# Side chains at the interface: a minibinder for a CHAD domain protein

The target is a CHAD domain-containing protein from Gryllotalpicola. Its site is largely helical, mixing nonpolar patches with charged and polar side chains.

Target sequence: MGEDSSEGSSVESWLRDTIDTLIGLGTAVRRNEADAVHKARTATRRLRVVLDLVPGEAASHARTELKRYGRLLGTARDFEVRAELAQGLLDAVGDSDETDAAHRRLIEGVRGEYAAAHATVMEYLDGPHYQGLIERLEEVRSGTAGLDELAVQHEARKHARAMRYLAEALGDEQTAVIGAGLQDAFGEQRDYTLLARSLEGDDDASVARIREVAGERGRAMPGGH

The binder has 63 residues, forming two helices joined by a loop.

Starting sequence: MSREELRRILEEIEDFIRGMRVYIRIFERNGRLTPYQRRLLGMGIRRFRALYRRYYRMFRRAR

Co-folded model of the target and the binder:
Amino acid sequence: MGEDSSEGSSVESWLRDTIDTLIGLGTAVRRNEADAVHKARTATRRLRVVLDLVPGEAASHARTELKRYGRLLGTARDFEVRAELAQGLLDAVGDSDETDAAHRRLIEGVRGEYAAAHATVMEYLDGPHYQGLIERLEEVRSGTAGLDELAVQHEARKHARAMRYLAEALGDEQTAVIGAGLQDAFGEQRDYTLLARSLEGDDDASVARIREVAGERGRAMPGGH
Amino acid sequence: MSREELRRILEEIEDFIRGMRVYIRIFERNGRLTPYQRRLLGMGIRRFRALYRRYYRMFRRAR
């Protein structure tokens, strides 16, 4: 987890680091290195979340391909876990000829399923969809990672709502009130951003002033609450 | 409350705190937080950490 990258690191830095991590894990997956499929799937999920906040066709295309890659990795991961559980049960149950033979057939079957799922991931990694994913991610990294302000505000409001609901479920009314306050504050920012955008293109001086103030409040400029 | 239910609650609190940290970083670097919002986020994090400690004590004692 990169939770302790230095404070003040930008979303751009996160995207760069996470993209580099994903690409390196592709190599580890090709080598069938331990835990590589699991780590790669985690990286696809993290990157999809952050890319939801990034505007543009490259980010959109990358999110779609990450969903595809993640699904293939997920299938392989499921069989990997299944084989680990089966082996653990074999170790715990102990041996008899019939029990041992049945468990070996189970383990061989699941390991065969993993091998097939891993081969499908390899085909993806060698194919045009993965190449397109990498190209779109490089485009995002090099072009700009400018955030869609409305998307960021929307996600912040969802998180504040989650704070309220989780606090309510745990019986902490004071924390629920805090979540509600955040939900309202982020919602207000979003409403001002929408107002400012709705006034774009109007050349009237009085409308331009209203648009400017609304934009400042949507960005939480100095003096805003 | 069962040990498994307590584990689920602890995981939900941890996941929530992790999410809050991500949004604080995003807002401070690219969007601005008002002093009010920053205060509320800090209070929320502190309260969820206190909830975590309370539920963790219950978890340690659960069978």

All structures and binding changes here are computed predictions, not measurements. Each variant is made from and compared with the baseline, the best design so far.

## 1. I26L+R47T

Q: Binder I26, in helix 1, rests against target V11, L53 and V152. Binder R47, in helix 2, forms a salt bridge with target D172, hydrogen-bonds to Q174 and T175, and touches I178. Does I26L+R47T gain or lose predicted affinity?

A: It loses a great deal, and no reliable bound pose emerges. One edit reshapes a nonpolar side chain and the other removes a charge, but their effects cannot be separated. Neither is kept.

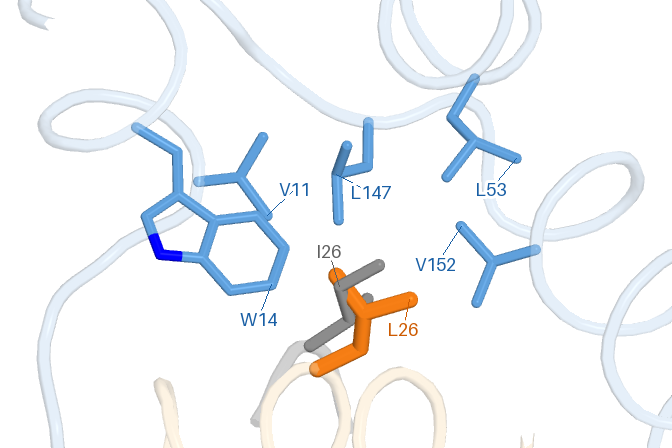
I26L overlaid on the baseline pose, with the old side chain gray, the new one orange, and target residues including V11, L53 and V152 blue. Throughout, dashed lines are the polar contacts of just the one model drawn; the text follows the consensus of the predictions, so the two can differ.

## 2. T34I

Q: Binder T34, in the loop, only grazes target A220. What would you expect from T34I?

A: Expect much weaker binding. The binder's placement becomes uncertain, which so faint a contact does not explain; perhaps the loop needs threonine's hydroxyl to hold its shape. T34 stays.

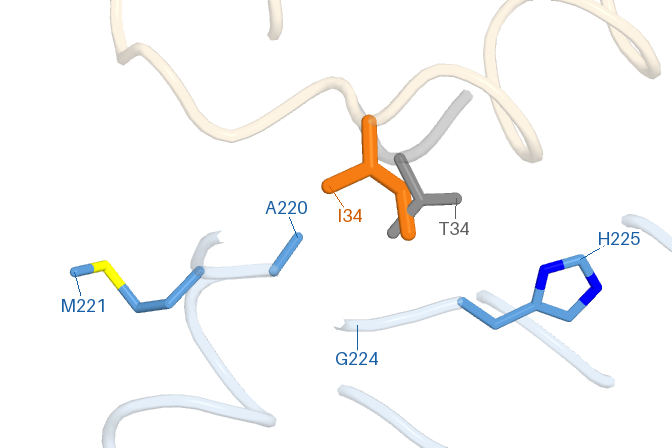
T34I overlaid on the baseline pose near target A220 and M221.

## 3. R47A

Q: Binder R47 reaches target D172, Q174, T175 and I178. Is R47A likely to make the binder stickier?

A: No, it is predicted to be far less sticky, with no dependable pose. Alanine can form neither the salt bridge nor the side-chain hydrogen bonds, suggesting that the starting design relies on them. R47 stays.

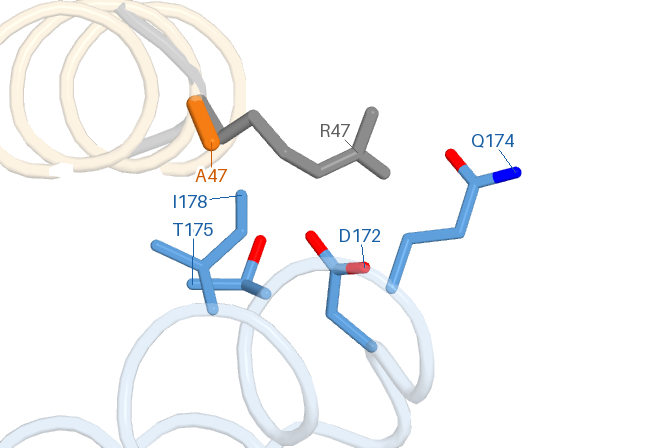
R47A overlaid on the baseline pose beside target D172, Q174, T175 and I178.

## 4. Y23K

Q: Binder Y23, in helix 1, lies against target E155 and H159. Does Y23K raise or lower predicted affinity?

A: Neither; predicted affinity is about the same. K23 forms a salt bridge with target D52, hydrogen-bonds to H159 and touches L53, while binder I26 loses target V11 and V152. Polar gains may offset lost packing. The baseline stands.

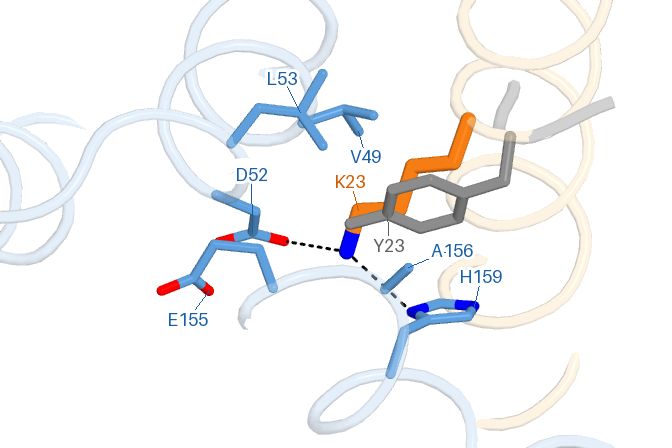
Y23K among target D52, L53, E155 and H159.

## 5. R21Y

Q: Binder R21, in helix 1, has no lasting contact with the target. What would you expect from R21Y?

A: Expect weaker binding. The variant cannot be placed with confidence, and the contacts offer no explanation. R21 stays.

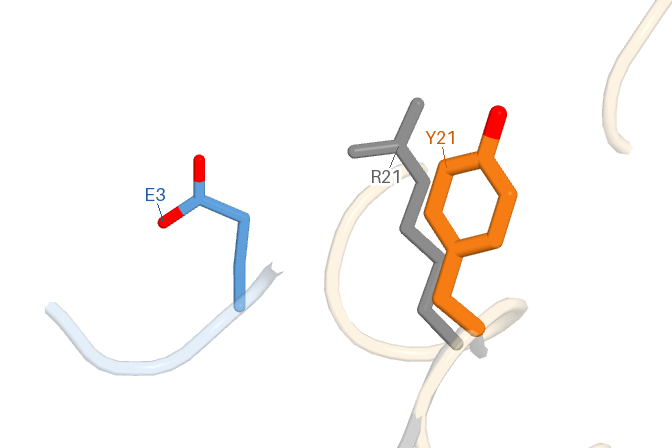
R21Y overlaid on the baseline pose, with target E3.

## 6. R47H

Q: Binder R47 pairs with target D172 and hydrogen-bonds to Q174 and T175. Is R47H likely to make the binder stickier?

A: No, it is modelled as less sticky, and its pose is uncertain. Histidine is shorter and mostly uncharged, so it probably cannot supply the anchoring this baseline needs. The edit is dropped.

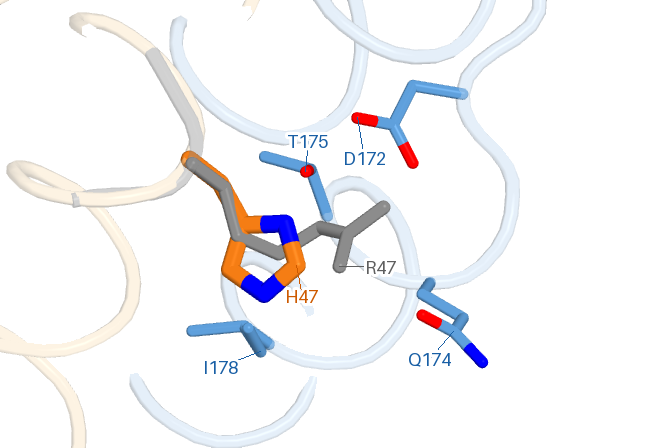
R47H overlaid on the baseline pose beside target D172, Q174, T175 and I178.

## 7. R18E

Q: Binder R18, in helix 1, has no consistent partner on the target. Does R18E gain or lose predicted affinity?

A: It gains predicted affinity. The pose shifts, and E18 settles against target R45 and R46, forming a salt bridge with R46. Binder E14 also pairs with target R41, though some packing is lost elsewhere. Reversing the charge plausibly relieves repulsion from this arginine-rich patch. R18E enters the baseline.

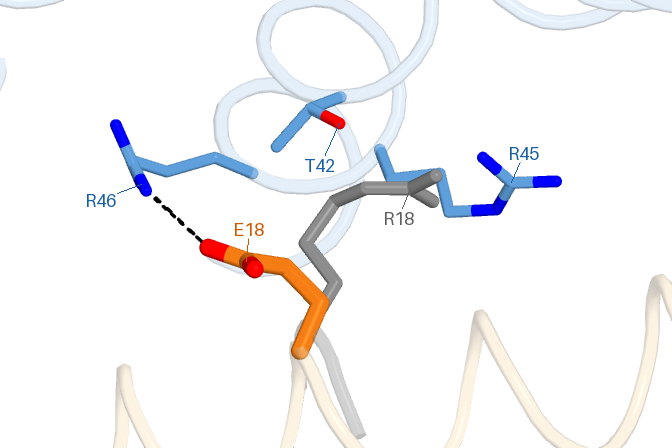
R18E near target T42, R45 and R46, with the old binder overlaid on the new pose.

## 8. E18Y

Q: Binder E18 now touches target R45 and pairs with R46. What would you expect from E18Y?

A: Expect roughly unchanged binding. Y18 hydrogen-bonds to target W14 and lies against W14, R46 and V49, while binder E14 and D15 lose salt bridges to target R41 and R48. Since neutral tyrosine serves about as well, removing arginine may matter more than adding an acid. E18 stays.

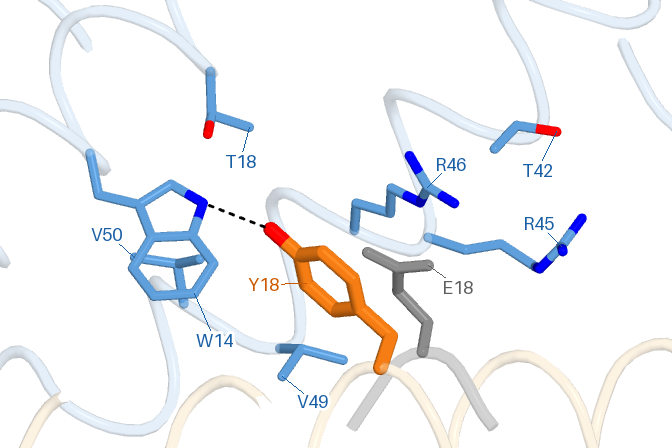
E18Y among target W14, R45, R46 and V49.

## 9. F27I

Q: Binder F27, in helix 1, nestles among target V152, A156 and F186. Is F27I likely to make the binder stickier?

A: No, it is predicted to be less sticky. Of those partners, I27 keeps only F186. Isoleucine is nonpolar too, but seems too small to span the patch as the ring does. F27 stays.

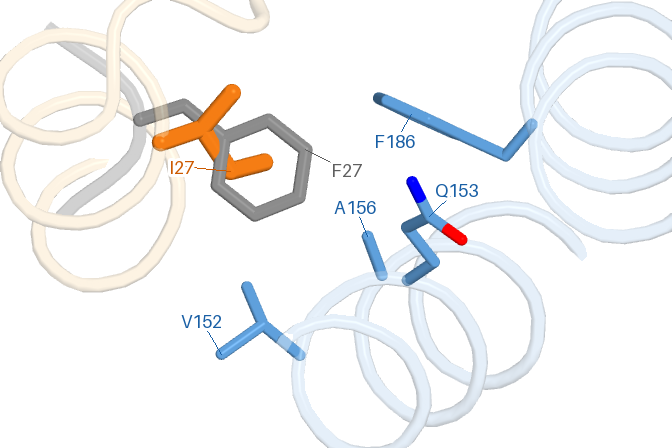
F27I beside target V152, A156 and F186.

## 10. R47H

Q: With E18 in the baseline, binder R47 still engages target D172, Q174 and T175. Does R47H raise or lower predicted affinity here?

A: Neither; predicted affinity is roughly conserved. H47 loses the salt bridge but touches target Q174, T175 and I178 and hydrogen-bonds to T175. The same edit hurts in variant 6, so R18E may make the binder less dependent on this anchor. R47 stays.

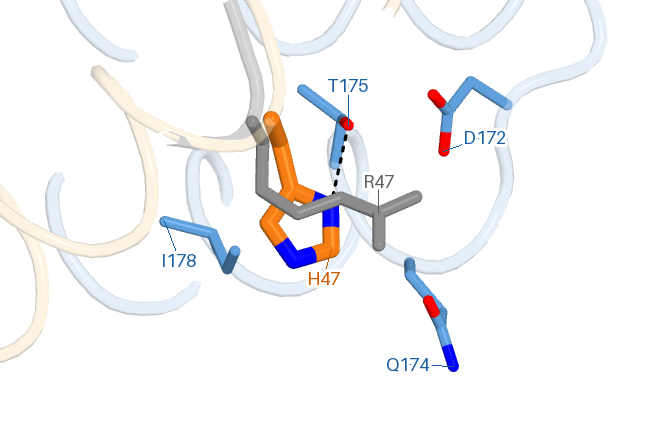
R47H beside target D172, Q174, T175 and I178.

## 11. R29G

Q: Binder R29, late in helix 1, lightly brushes target S9, S10 and W14. What would you expect from R29G?

A: Expect weaker binding. G29 makes no persistent contact, and binder E18 loses its packing against target R45. Glycine's flexibility may loosen the helix, adding to the loss of those light contacts. R29 stays.

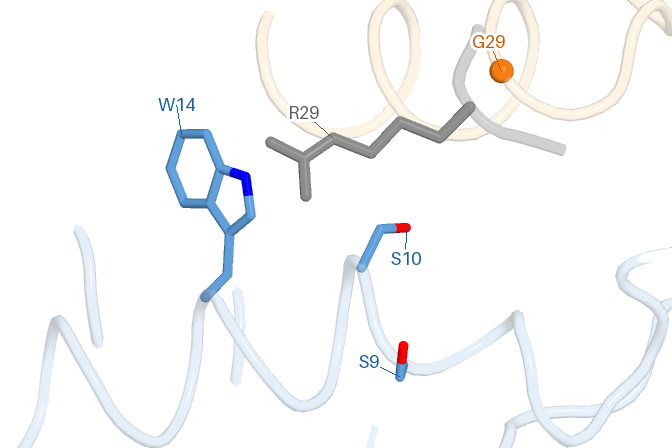
R29G near target S9, S10 and W14.

## 12. N30L

Q: Binder N30, near the end of helix 1, has no stable hold on the target. Is N30L likely to make the binder stickier?

A: Yes, it is predicted to be far stickier. L30 meets target E7, V11 and V152, and binder I26 gains contact with target W14. Leucine probably covers a nonpolar patch that suits asparagine's amide poorly. N30L joins the baseline.

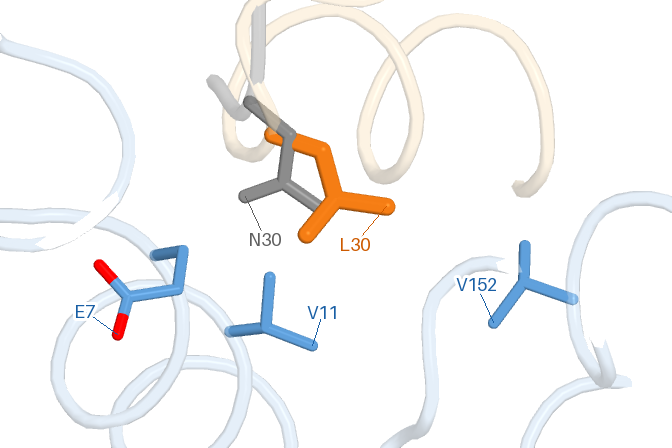
N30L beside target E7, V11 and V152.

## 13. D15W+L40M

Q: Binder D15, in helix 1, forms salt bridges with target R45 and R48. Binder L40, in helix 2, touches target I178, G181 and L182. Does D15W+L40M gain or lose predicted affinity?

A: Neither; it stays about level. W15 lies along target R45, R48 and V49, M40 keeps I178 and L182, and binder R7 pairs with target D78. New contacts may compensate for the lost bridges, though neither edit is isolated. The baseline stands.

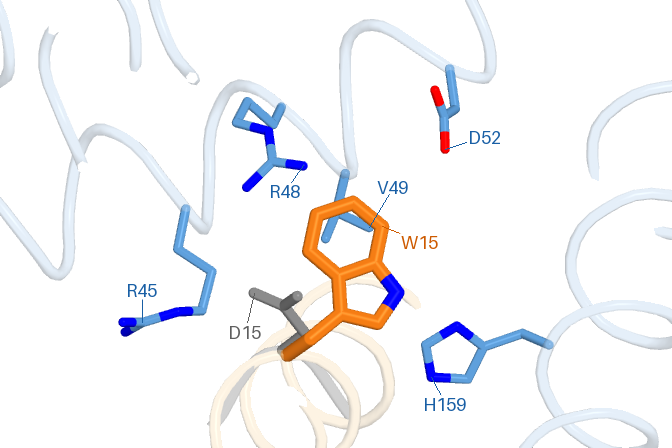
D15W beside target R45, R48 and V49.

## 14. F16H

Q: Binder F16, in helix 1, sits against target H159, A162, M163 and L166. What would you expect from F16H?

A: Expect little change in binding. H16 loses target L166 but keeps the other partners and hydrogen-bonds to H159. That bond may make up for the smaller, more polar ring. F16 stays.

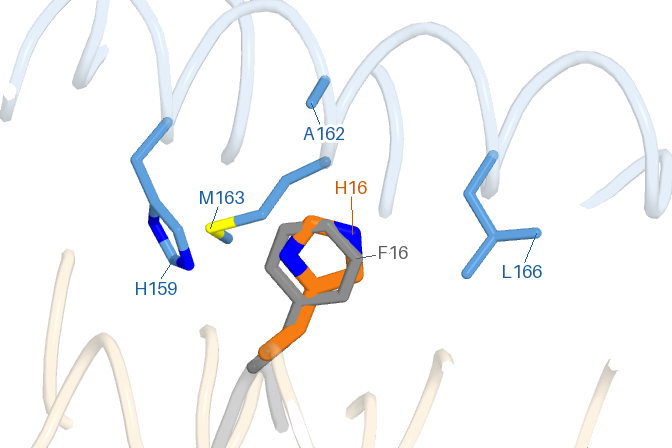
F16H among target H159, A162, M163 and L166.

## 15. I9W+R47H

Q: Binder I9, in helix 1, touches target L170, while binder R47 engages target D172, Q174, T175 and I178. Is I9W+R47H likely to make the binder stickier?

A: No, it is modelled as less sticky. W9 reaches target L166 as well as L170, while H47 loses the D172 bridge and the Q174 hydrogen bond. Variant 10 casts suspicion on tryptophan's bulk, but its baseline differs, so the cause remains open. Neither edit is kept.

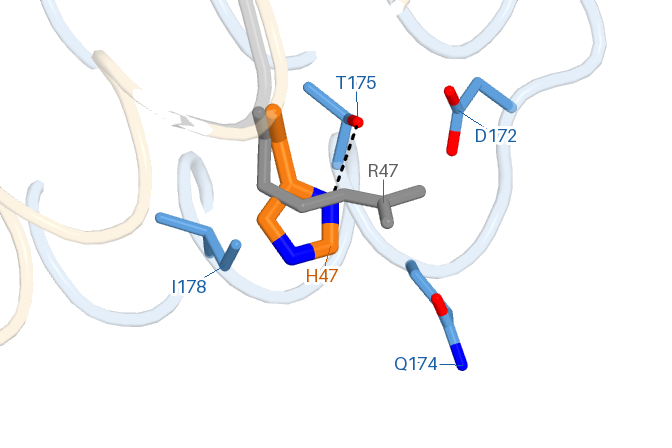
R47H near target D172, Q174, T175 and I178.

## 16. M20N+F59Y

Q: Binder M20, in helix 1, leans on target M163, while binder F59, in helix 2, has no regular target contact. Does M20N+F59Y raise or lower predicted affinity?

A: It raises predicted affinity. N20 trades the M163 contact for a hydrogen bond to target H159. Y59 hydrogen-bonds to target D78, which also pairs with binder R7. These polar matches plausibly help, but neither edit can take the credit alone. Both are carried forward.

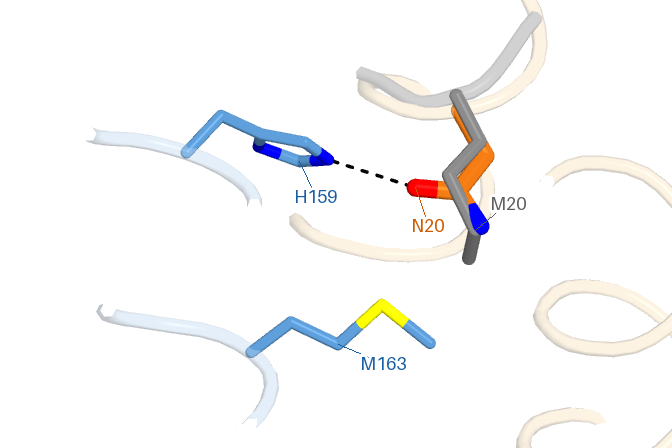
M20N beside target H159 and M163.

## The resulting design

The best design overall carries R18E+M20N+N30L+F59Y. It is predicted to bind far better than the start, with a confidently modelled interface.

Final sequence: MSREELRRILEEIEDFIEGNRVYIRIFERLGRLTPYQRRLLGMGIRRFRALYRRYYRMYRRAR

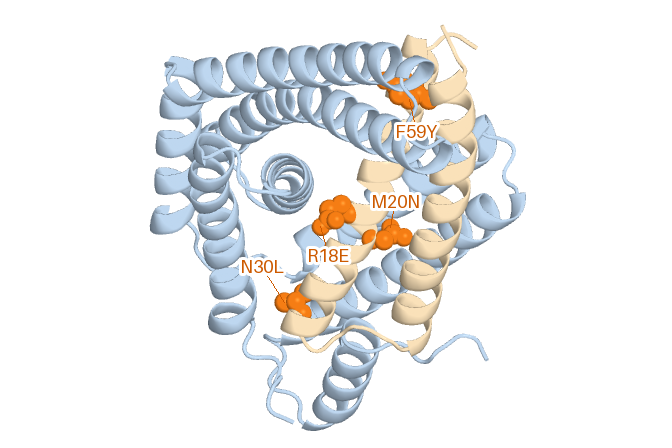
The whole final complex, with the target pale blue, the binder pale orange, and side chains that differ from the start as orange spheres.

The predictions favor broad nonpolar coverage. In helix 1, that means leucine at binder position 30 against target V11 and V152, phenylalanine at 27 across V152, A156 and F186, and a ring at 16, either phenylalanine or histidine, beside H159 and M163. In helix 2, binder L40, L41, M43 and F48 cover target residues including I178, L182 and L166.

They also favor matched polar partners: glutamate or tyrosine at binder position 18 near target R46, and arginine at 47 facing target D172, Q174 and T175. Asparagine at binder position 20 and tyrosine at 59 are favored together, as hydrogen-bond partners for target H159 and D78.

The predictions argue against arginine at binder position 18, tyrosine at 21, isoleucine at 27 or 34, and glycine at 29. Shortening binder R47 is risky, with histidine tolerated in only one of the settings tried.